# Design review: a minibinder for an Arabidopsis GH16 domain

The target was the GH16 domain of putative xyloglucan endotransglucosylase/hydrolase protein 1 from Arabidopsis thaliana.

Target sequence: YEVNGIDQSKVGFDDNYVVTWGQNNVLKLNQGKEVQLSLDHSSGSGFESKNHYESGFFQIRIKVPPKDTSGVVTAFYLTSKGNTHDEVDFEFLGNKEGKLAVQTNVFTNGKGNREQKLALWFDPSKDFHTYAILWNPYQIVLYVDNIPVRVFKNTTSQGMNYPSKPMQVVVSLWNGENWATDGGKSKINWSLAPFKANF

Starting binder: GLDIEIELEFKSEYKLEIKVKVDDKELEVEINNEDLDIKVEVEKLDDDLVAVRLIMKNDVAAFRIKLDDEIDDDDVEELLEAFEEVVDEYFN

Predicted starting complex, target first:
């Protein structure tokens, strides 16, 4: 099998990534080795890899917005895009005090419904932590600080679907207030805007 | 021993919410899967840290519980038995 590693802290932003939306809410720091995304009333922001990948090990350091982030979504994912897309997600769906969690999901041929929302043993807004996706022909493994938190096995030999389309790396910070936190019951507190995540 | 409370709630046919309280530590795990035939493993990772794995056909959910005090093998077995009891009650 083949493993391709991407560590955003070791590559310049403009060499491998392009801002896809919210340009005014993207700040490149540390000579392009760190990126800050913002969300305010007017816009969120996001960027994606220039390349598509067929496999690899994709690693990113994330510090999510602090304080009450109800309704605020920070996302790191692989996607092939379109209505029949394959996709592997890390999503931070907003935190209130005492609810420190990350959601993961896997889409195959446009079908998701494989969400897992898991508690974190640290506050993801206090410091950078490492999130990684291993994707190869045999399995997908999701890691938090080098610790596996999910394994999704390739069982296509048994008739089950598995992500196989070329995918891009995507990172975003956006307004999910209608679904992200408590099913959309906990709305964004705009007095805390702009919300800022660092990568 | 540990003060363990585990609740399972089906939100839909394929969606399971698990609420876990160990001593003063609370966490929630939500799982969406077409096959909720779950087997449980518990592993001590450090003096105050346990891993719990919920194993389904082609998918594994793993989470960790960090406690304030040191954990022994009896604590690990107690936690495993608590999970297994709740799983057996709902799926058998």
């Amino acid at each position: 099998y083949e493993v391709n590693g991407i560590d955003q802290s070791k590559v310049g932003f403009d060499d491998n990534y392009v801002v896809t939306w919210g340009q005014n809410n993207v700040l490149k720091l540390n000579q392009g080795k760190e990126v800050q995304l913002s969300l305010d009333h007017s816009s969120g922001s996001g960027f994606e890899s220039k390349n598509h990948y067929e496999s690899g090990f994709f690693q990113i350091r994330i510090k999510v917005p602090p304080k009450d982030t109800s309704g605020v979504v920070t996302a790191f994912y692989l996607t092939s895009k379109g209505n029949t897309h394959d996709e592997v997600d890390f999503e931070f769906l907003g935190n209130k005090e005492g609810k420190l969690a990350v959601q993961t999901n896997v889409f195959t041929n446009g079908k998701g419904n494989r969400e897992q929302k898991l508690a974190l043993w640290f506050d993801p807004s206090k410091d950078f932590h490492t999130y990684a996706i291993l994707w190869n022909p045999y399995q997908i493994v999701l890691y938090v600080d080098n610790i596996p938190v999910r394994v999704f096995k390739n069982t296509t030999s048994q008739g089950m679907n598995y992500p196989s389309k070329p995918m891009q790396v995507v990172v975003s910070l956006w307004n999910g207030e209608n679904w992200a936190t408590d099913g959309g019951k906990s709305k964004i507190n705009w007095s805390l805007a702009p919300f800022k995540a660092n990568f | 021993g540990l003060d363990i409370e585990i609740e399972l709630e089906f939100k839909s046919e394929y969606k399971l919410e698990i609420k876990v309280k160990v001593d003063d530590k609370e966490l929630e795990v939500e799982i969406n899967n077409e096959d909720l035939d779950i087997k449980v493993e518990v592993e001590k990772l450090d003096d105050d840290l346990v891993a719990v794995r919920l194993i389904m056909k082609n998918d594994v959910a793993a989470f960790r519980i960090k406690l304030d005090d040191e954990i022994d093998d009896d604590d690990v077995e107690e936690l495993l038995e608590a999970f297994e009891e709740v799983v057996d009650e709902y799926f058998n």

All structures and binding changes were predicted by computation, not measured.

## The sixth strand and its neighbours

Step 1 changed binder aspartate 59 to glutamate and arginine 64 to isoleucine. Asp59 had hydrogen-bonded to target Gln116 and formed a salt bridge with Arg150, while Arg64 lay against target Trp121 and Ile147. With these substitutions, the binder was predicted to grip far better, and it became the parent for further steps. Glu59 kept both polar contacts and reached target Phe152; Ile64 kept arginine's partners. Removing a charge from that hydrophobic patch plausibly helped, although neither substitution was tested alone.

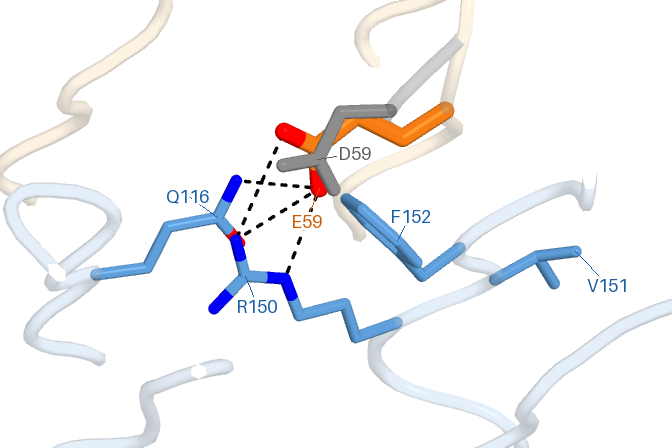
Aspartate 59 to glutamate beside target Gln116, Arg150 and Phe152, with the old side chain gray, the new orange and target residues blue. Each close-up shows one of several predicted models, with close polar atoms joined by dashes; the description keeps to bonds found in a majority of the models.

Step 2 changed valine 60 to tryptophan and alanine 61 to leucine. Val60 had met target Val151 through both backbone and side chain, while Ala61 only grazed target Gln116 and Val149. Computed scoring placed the pair below the parent. Trp60 added target Pro148 and Leu61 leaned on target Gln116, but binder Ile31 and Ala62 lost their packing. The added bulk may have crowded existing contacts.

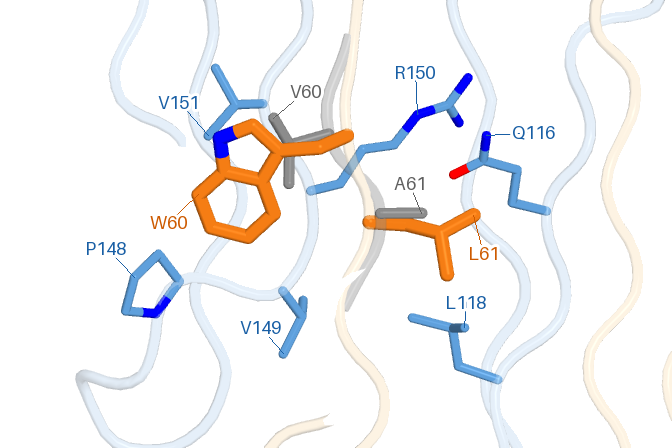
Valine 60 to tryptophan and alanine 61 to leucine, near target Gln116, Pro148 and Val151.

Step 3 changed leucine 49 to methionine in the fifth strand and valine 60 to isoleucine. The old residues had rested on target Trp121 and Val151, respectively. Binding was expected to increase slightly, and this variant became the parent. Both positions kept their partners, binder Lys66 joined Trp121, and Ile64 left target Ile147. A subtly better hydrophobic fit was one possible reason.

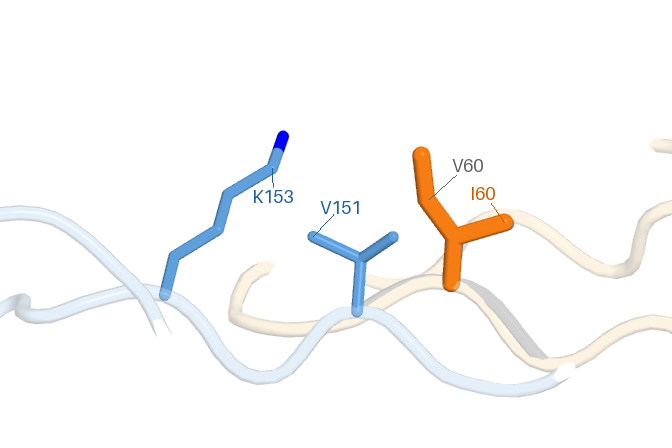
Valine 60 to isoleucine, near target Val151 and Lys153.

## The third strand and the interface rim

Step 4 changed glutamate 30 to aspartate and methionine 49 to leucine. Glu30 had shared a backbone hydrogen bond with target Lys117, and Met49 had touched target Trp121. The model suggested that the pair greatly hindered recognition. Leu49 still reached Trp121, but Asp30 lost the backbone bond, as did binder Asn32 with target Glu115. Since leucine had been only slightly behind in step 3, aspartate's poor strand propensity was the likelier cause.

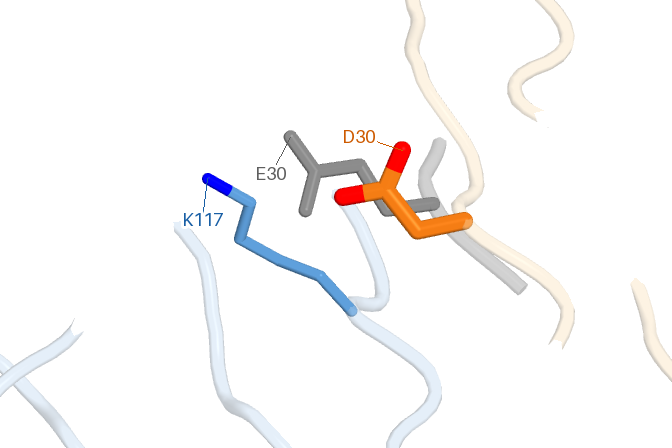
Glutamate 30 to aspartate, beside target Lys117.

Step 5 changed leucine 45 to valine and valine 50 to glutamine. Leu45, in the fourth strand, had contacted target Ile147; Val50 had no lasting target contact. The predicted effect was to weaken binding slightly. Neither new residue engaged the target, and Met49 left target Trp121. Valine was probably too short to reach Ile147, although binder Ile64 regained it.

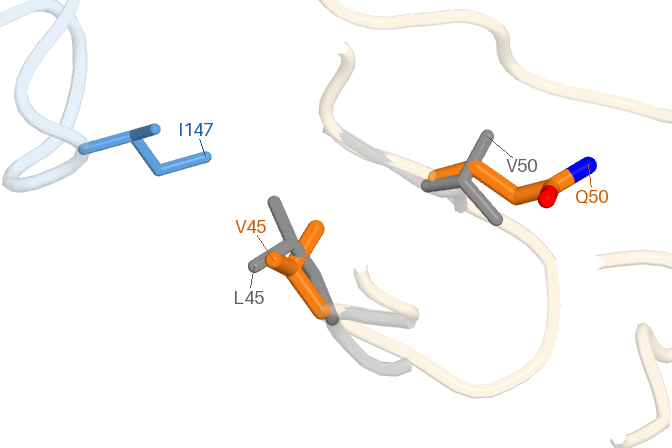
Leucine 45 to valine and valine 50 to glutamine, with target Ile147.

Step 6 changed leucine 27 to alanine, lysine 57 to proline and aspartate 72 to serine. Leu27 had rested on target Ala119; in the loops, Lys57 brushed target Gln158 and Asp72 had no steady partner. Relative to the parent, modelled affinity was essentially neither raised nor lowered. Ala27 lost its contact, but binder Glu28 and Arg53 bonded to the backbones of target Ala119 and Pro148, and Ile60 reached target Lys153. Gains and losses may have cancelled, and the parent stayed.

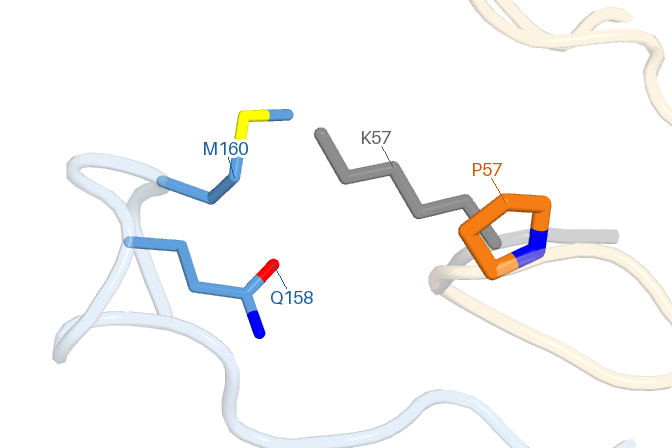
Lysine 57 to proline, near target Gln158 and Met160.

## The Trp121 patch and the strand around Val151

Step 7 changed isoleucine 60 to valine, isoleucine 64 to lysine and glutamate 70 to aspartate. The isoleucines had touched target Val151 and Trp121, while loop residue Glu70 made no stable contact. With these substitutions, the binder was predicted to grip far worse. Lys64 lay against target Trp121 and Ile147, but binder Leu45 and Met49 lost that patch. Read alongside step 1, this suggested that positive charge suited position 64 poorly.

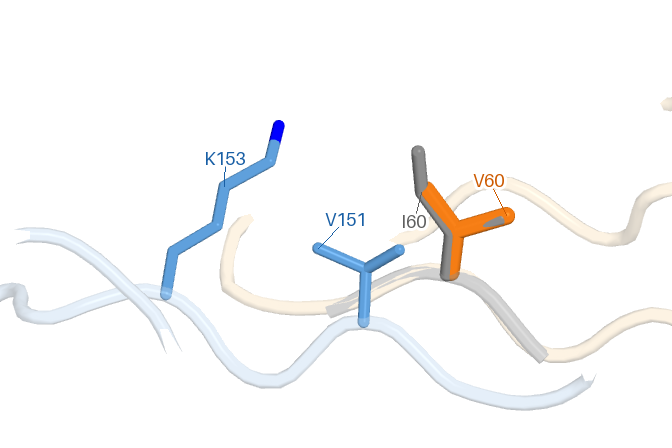
Isoleucine 60 to valine, near target Val151 and Lys153.

Step 8 changed asparagine 58 to phenylalanine and lysine 66 to methionine. Asn58, in the loop before the sixth strand, had paired backbones with target Lys153; Lys66 had touched target Trp121. Computed scoring put this variant below the parent. Phe58 kept the bond and spread over target Thr155, Gln158 and Met160, while Met66 held Trp121 and Met49 lost it. The loop may have preferred asparagine's backbone geometry to extra packing.

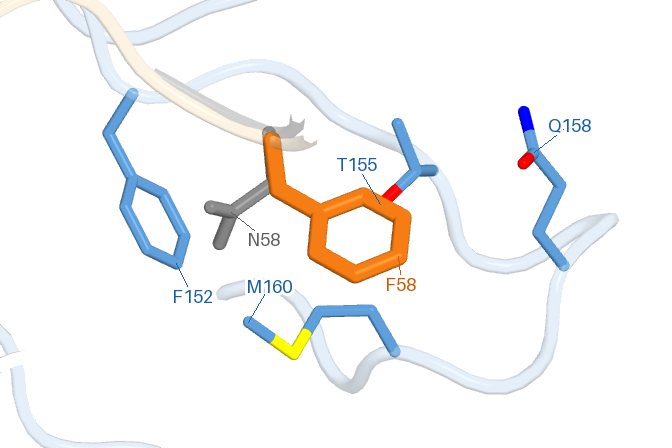
Asparagine 58 to phenylalanine, near target Thr155, Gln158 and Met160.

Step 9 changed glutamate 59 to aspartate and isoleucine 64 to proline. Glu59 had engaged target Gln116, Arg150 and Phe152, and Ile64 target Trp121. Binding was expected to stay level with the parent, which was retained. Asp59 kept all three partners, and Pro64 covered target Trp121 and Ile147. Either acid apparently served, pointing to arginine's removal as the likelier source of the gain in step 1.

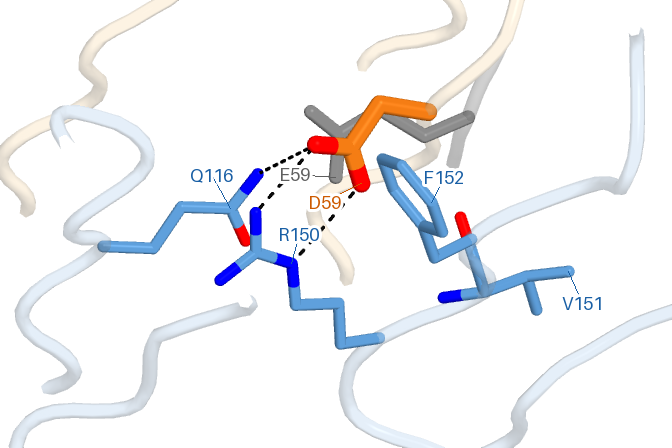
Glutamate 59 to aspartate, beside target Gln116, Arg150 and Phe152.

Step 10 changed isoleucine 60 to glutamate and alanine 62 to lysine. The old residues had packed against and backbone-bonded to target Val151 and Val149, respectively. The predicted effect was to leave binding about as it was, and neither was kept. Both backbone bonds survived, and Glu60 formed a salt bridge with target Lys153, perhaps offsetting packing lost at target Val151, Ile147 and Trp121.

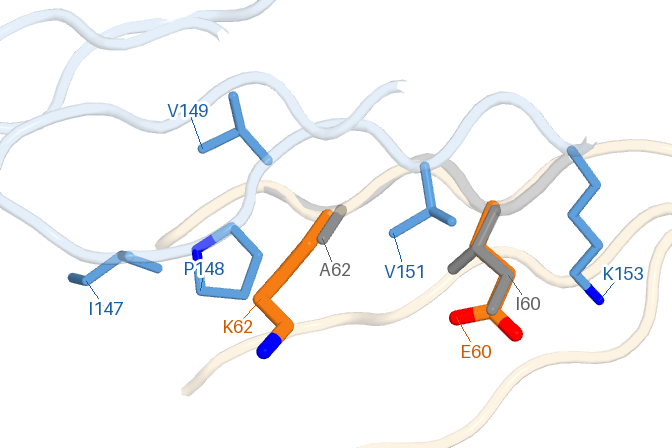
Isoleucine 60 to glutamate and alanine 62 to lysine, near target Val149, Val151 and Lys153.

Step 11 changed isoleucine 55 to phenylalanine and glutamate 59 to aspartate. Ile55 had no steady target partner, whereas Glu59 had held target Gln116, Arg150 and Phe152. The model suggested little effect on recognition, so the parent remained. Phe55 stayed unengaged, and Asp59 lost only Phe152, implying that the polar contacts mattered more.

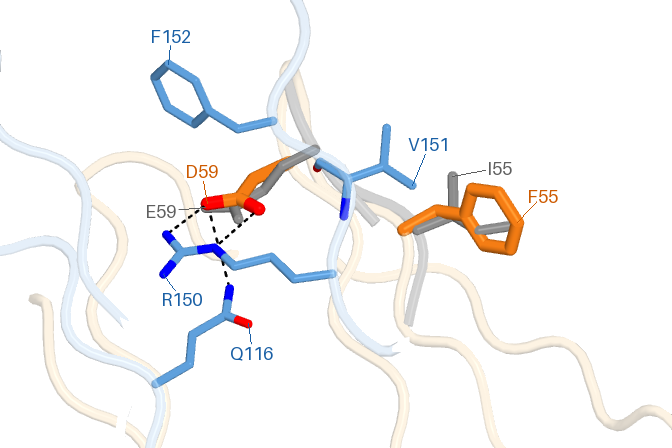
Glutamate 59 to aspartate and isoleucine 55 to phenylalanine, with target Gln116, Arg150 and Phe152.

## The loop facing Met160 and the strands near Leu118

Step 12 changed asparagine 58 to glutamine, isoleucine 60 to valine and isoleucine 64 to tyrosine. Their target partners had been Lys153, Val151 and Trp121, respectively. Relative to the parent, modelled affinity was lowered. Gln58 added target Thr156 and Met160, and Tyr64 extended across target Ile147, Pro148 and Val149. However, Val60 kept only its backbone bond and binder Leu45 lost Ile147, so the larger residues may have disturbed the existing fit.

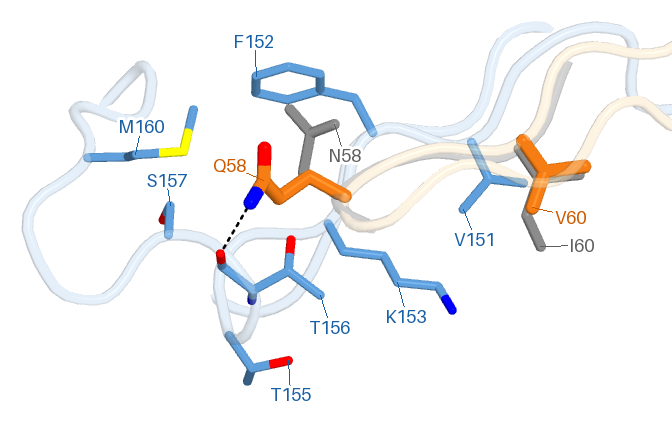
Asparagine 58 to glutamine and isoleucine 60 to valine, near target Val151, Lys153, Thr156 and Met160.

Step 13 changed asparagine 58 to tyrosine and alanine 62 to leucine. The old residues had backbone bonds to target Lys153 and Val149. With this pair, the binder was predicted to grip worse. Both bonds persisted, and Tyr58 gained target Thr155, Gln158 and Met160, but binder Leu45, Met49 and Lys66 left the hydrophobic patch. Extra bulk may have shifted the sheet.

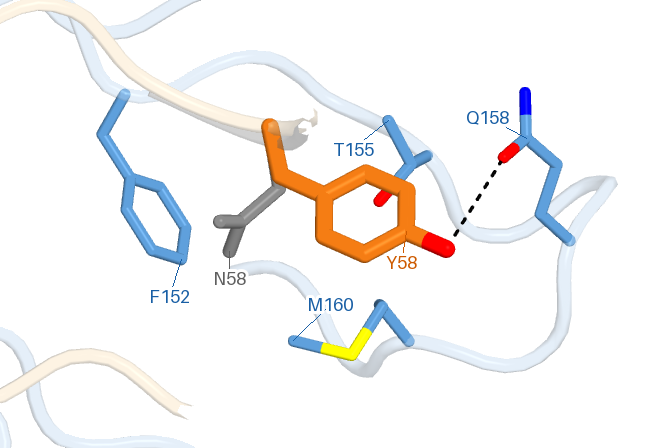
Asparagine 58 to tyrosine, near target Thr155, Gln158 and Met160.

Step 14 changed lysine 57 to asparagine and asparagine 58 to aspartate. Lys57 had skimmed target Gln158, and Asn58 had bonded to the backbone of target Lys153. Computed scoring placed the variant level with the parent, and it was not adopted. Asn57 hydrogen-bonded to Gln158, while Asp58 and Glu59 formed salt bridges with target Arg114. Aspartate probably preserved the loop's shape, with the new polar contacts merely repaying the cost of shedding water.

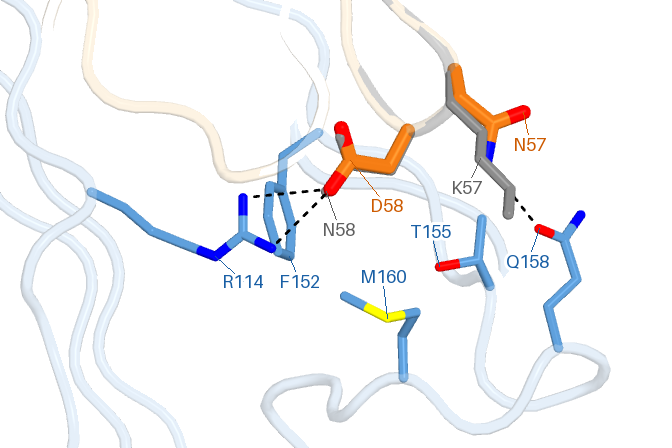
Asparagine 58 to aspartate and lysine 57 to asparagine, near target Arg114 and Gln158.

Step 15 changed leucine 27 to alanine, aspartate 37 to asparagine and phenylalanine 63 to methionine. Only Leu27 had a steady target contact, with Ala119. Binding was expected to increase, and this variant became the parent. Ala27 and loop residue Asn37 made no lasting contact, and Met63 just brushed target Leu118. Binder Glu28, Arg53 and Ile60 gained the same contacts as in step 6, so those alone did not explain the improvement.

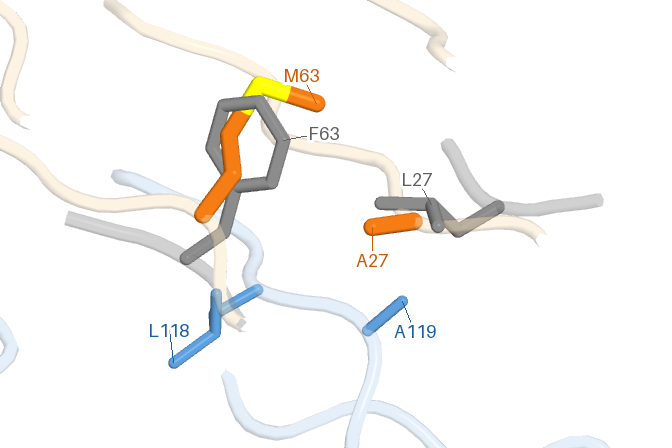
Leucine 27 to alanine and phenylalanine 63 to methionine, near target Leu118 and Ala119.

## The whole interface

The best design combined steps 1, 3 and 15 and was predicted to bind far better than the start, with a confidently modelled interface.

Final binder: GLDIEIELEFKSEYKLEIKVKVDDKEAEVEINNEDLNIKVEVEKLDDDMVAVRLIMKNEIAAMIIKLDDEIDDDDVEELLEAFEEVVDEYFN

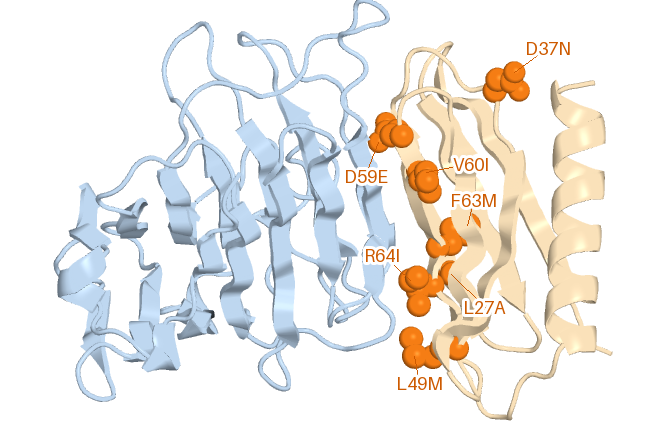
The final complex, with the target pale blue, the binder pale orange and side chains that differ from the start as orange spheres.

The predictions favored backbone pairing along two target segments: binder positions 28, 30 and 32 with Ala119, Lys117 and Glu115, and positions 58, 60 and 62 with Lys153, Val151 and Val149. They favored an acid at 59 facing target Gln116 and Arg150, asparagine or aspartate at 58, and a compact nonpolar residue at 64, joined by Leu45 and Met49 on the target's Trp121 and Ile147 patch. Isoleucine at 60 and alanine at 62 served well, although glutamate and lysine together were tolerated.

The choices to avoid, each inferred from combined substitutions, were aspartate at 30, positive charge or tyrosine at 64, larger residues at 58, added bulk at 60 and 61, and, more mildly, a shorter side chain at 45. Preserving the paired strands and hydrophobic patch generally served predicted binding better than adding contacts.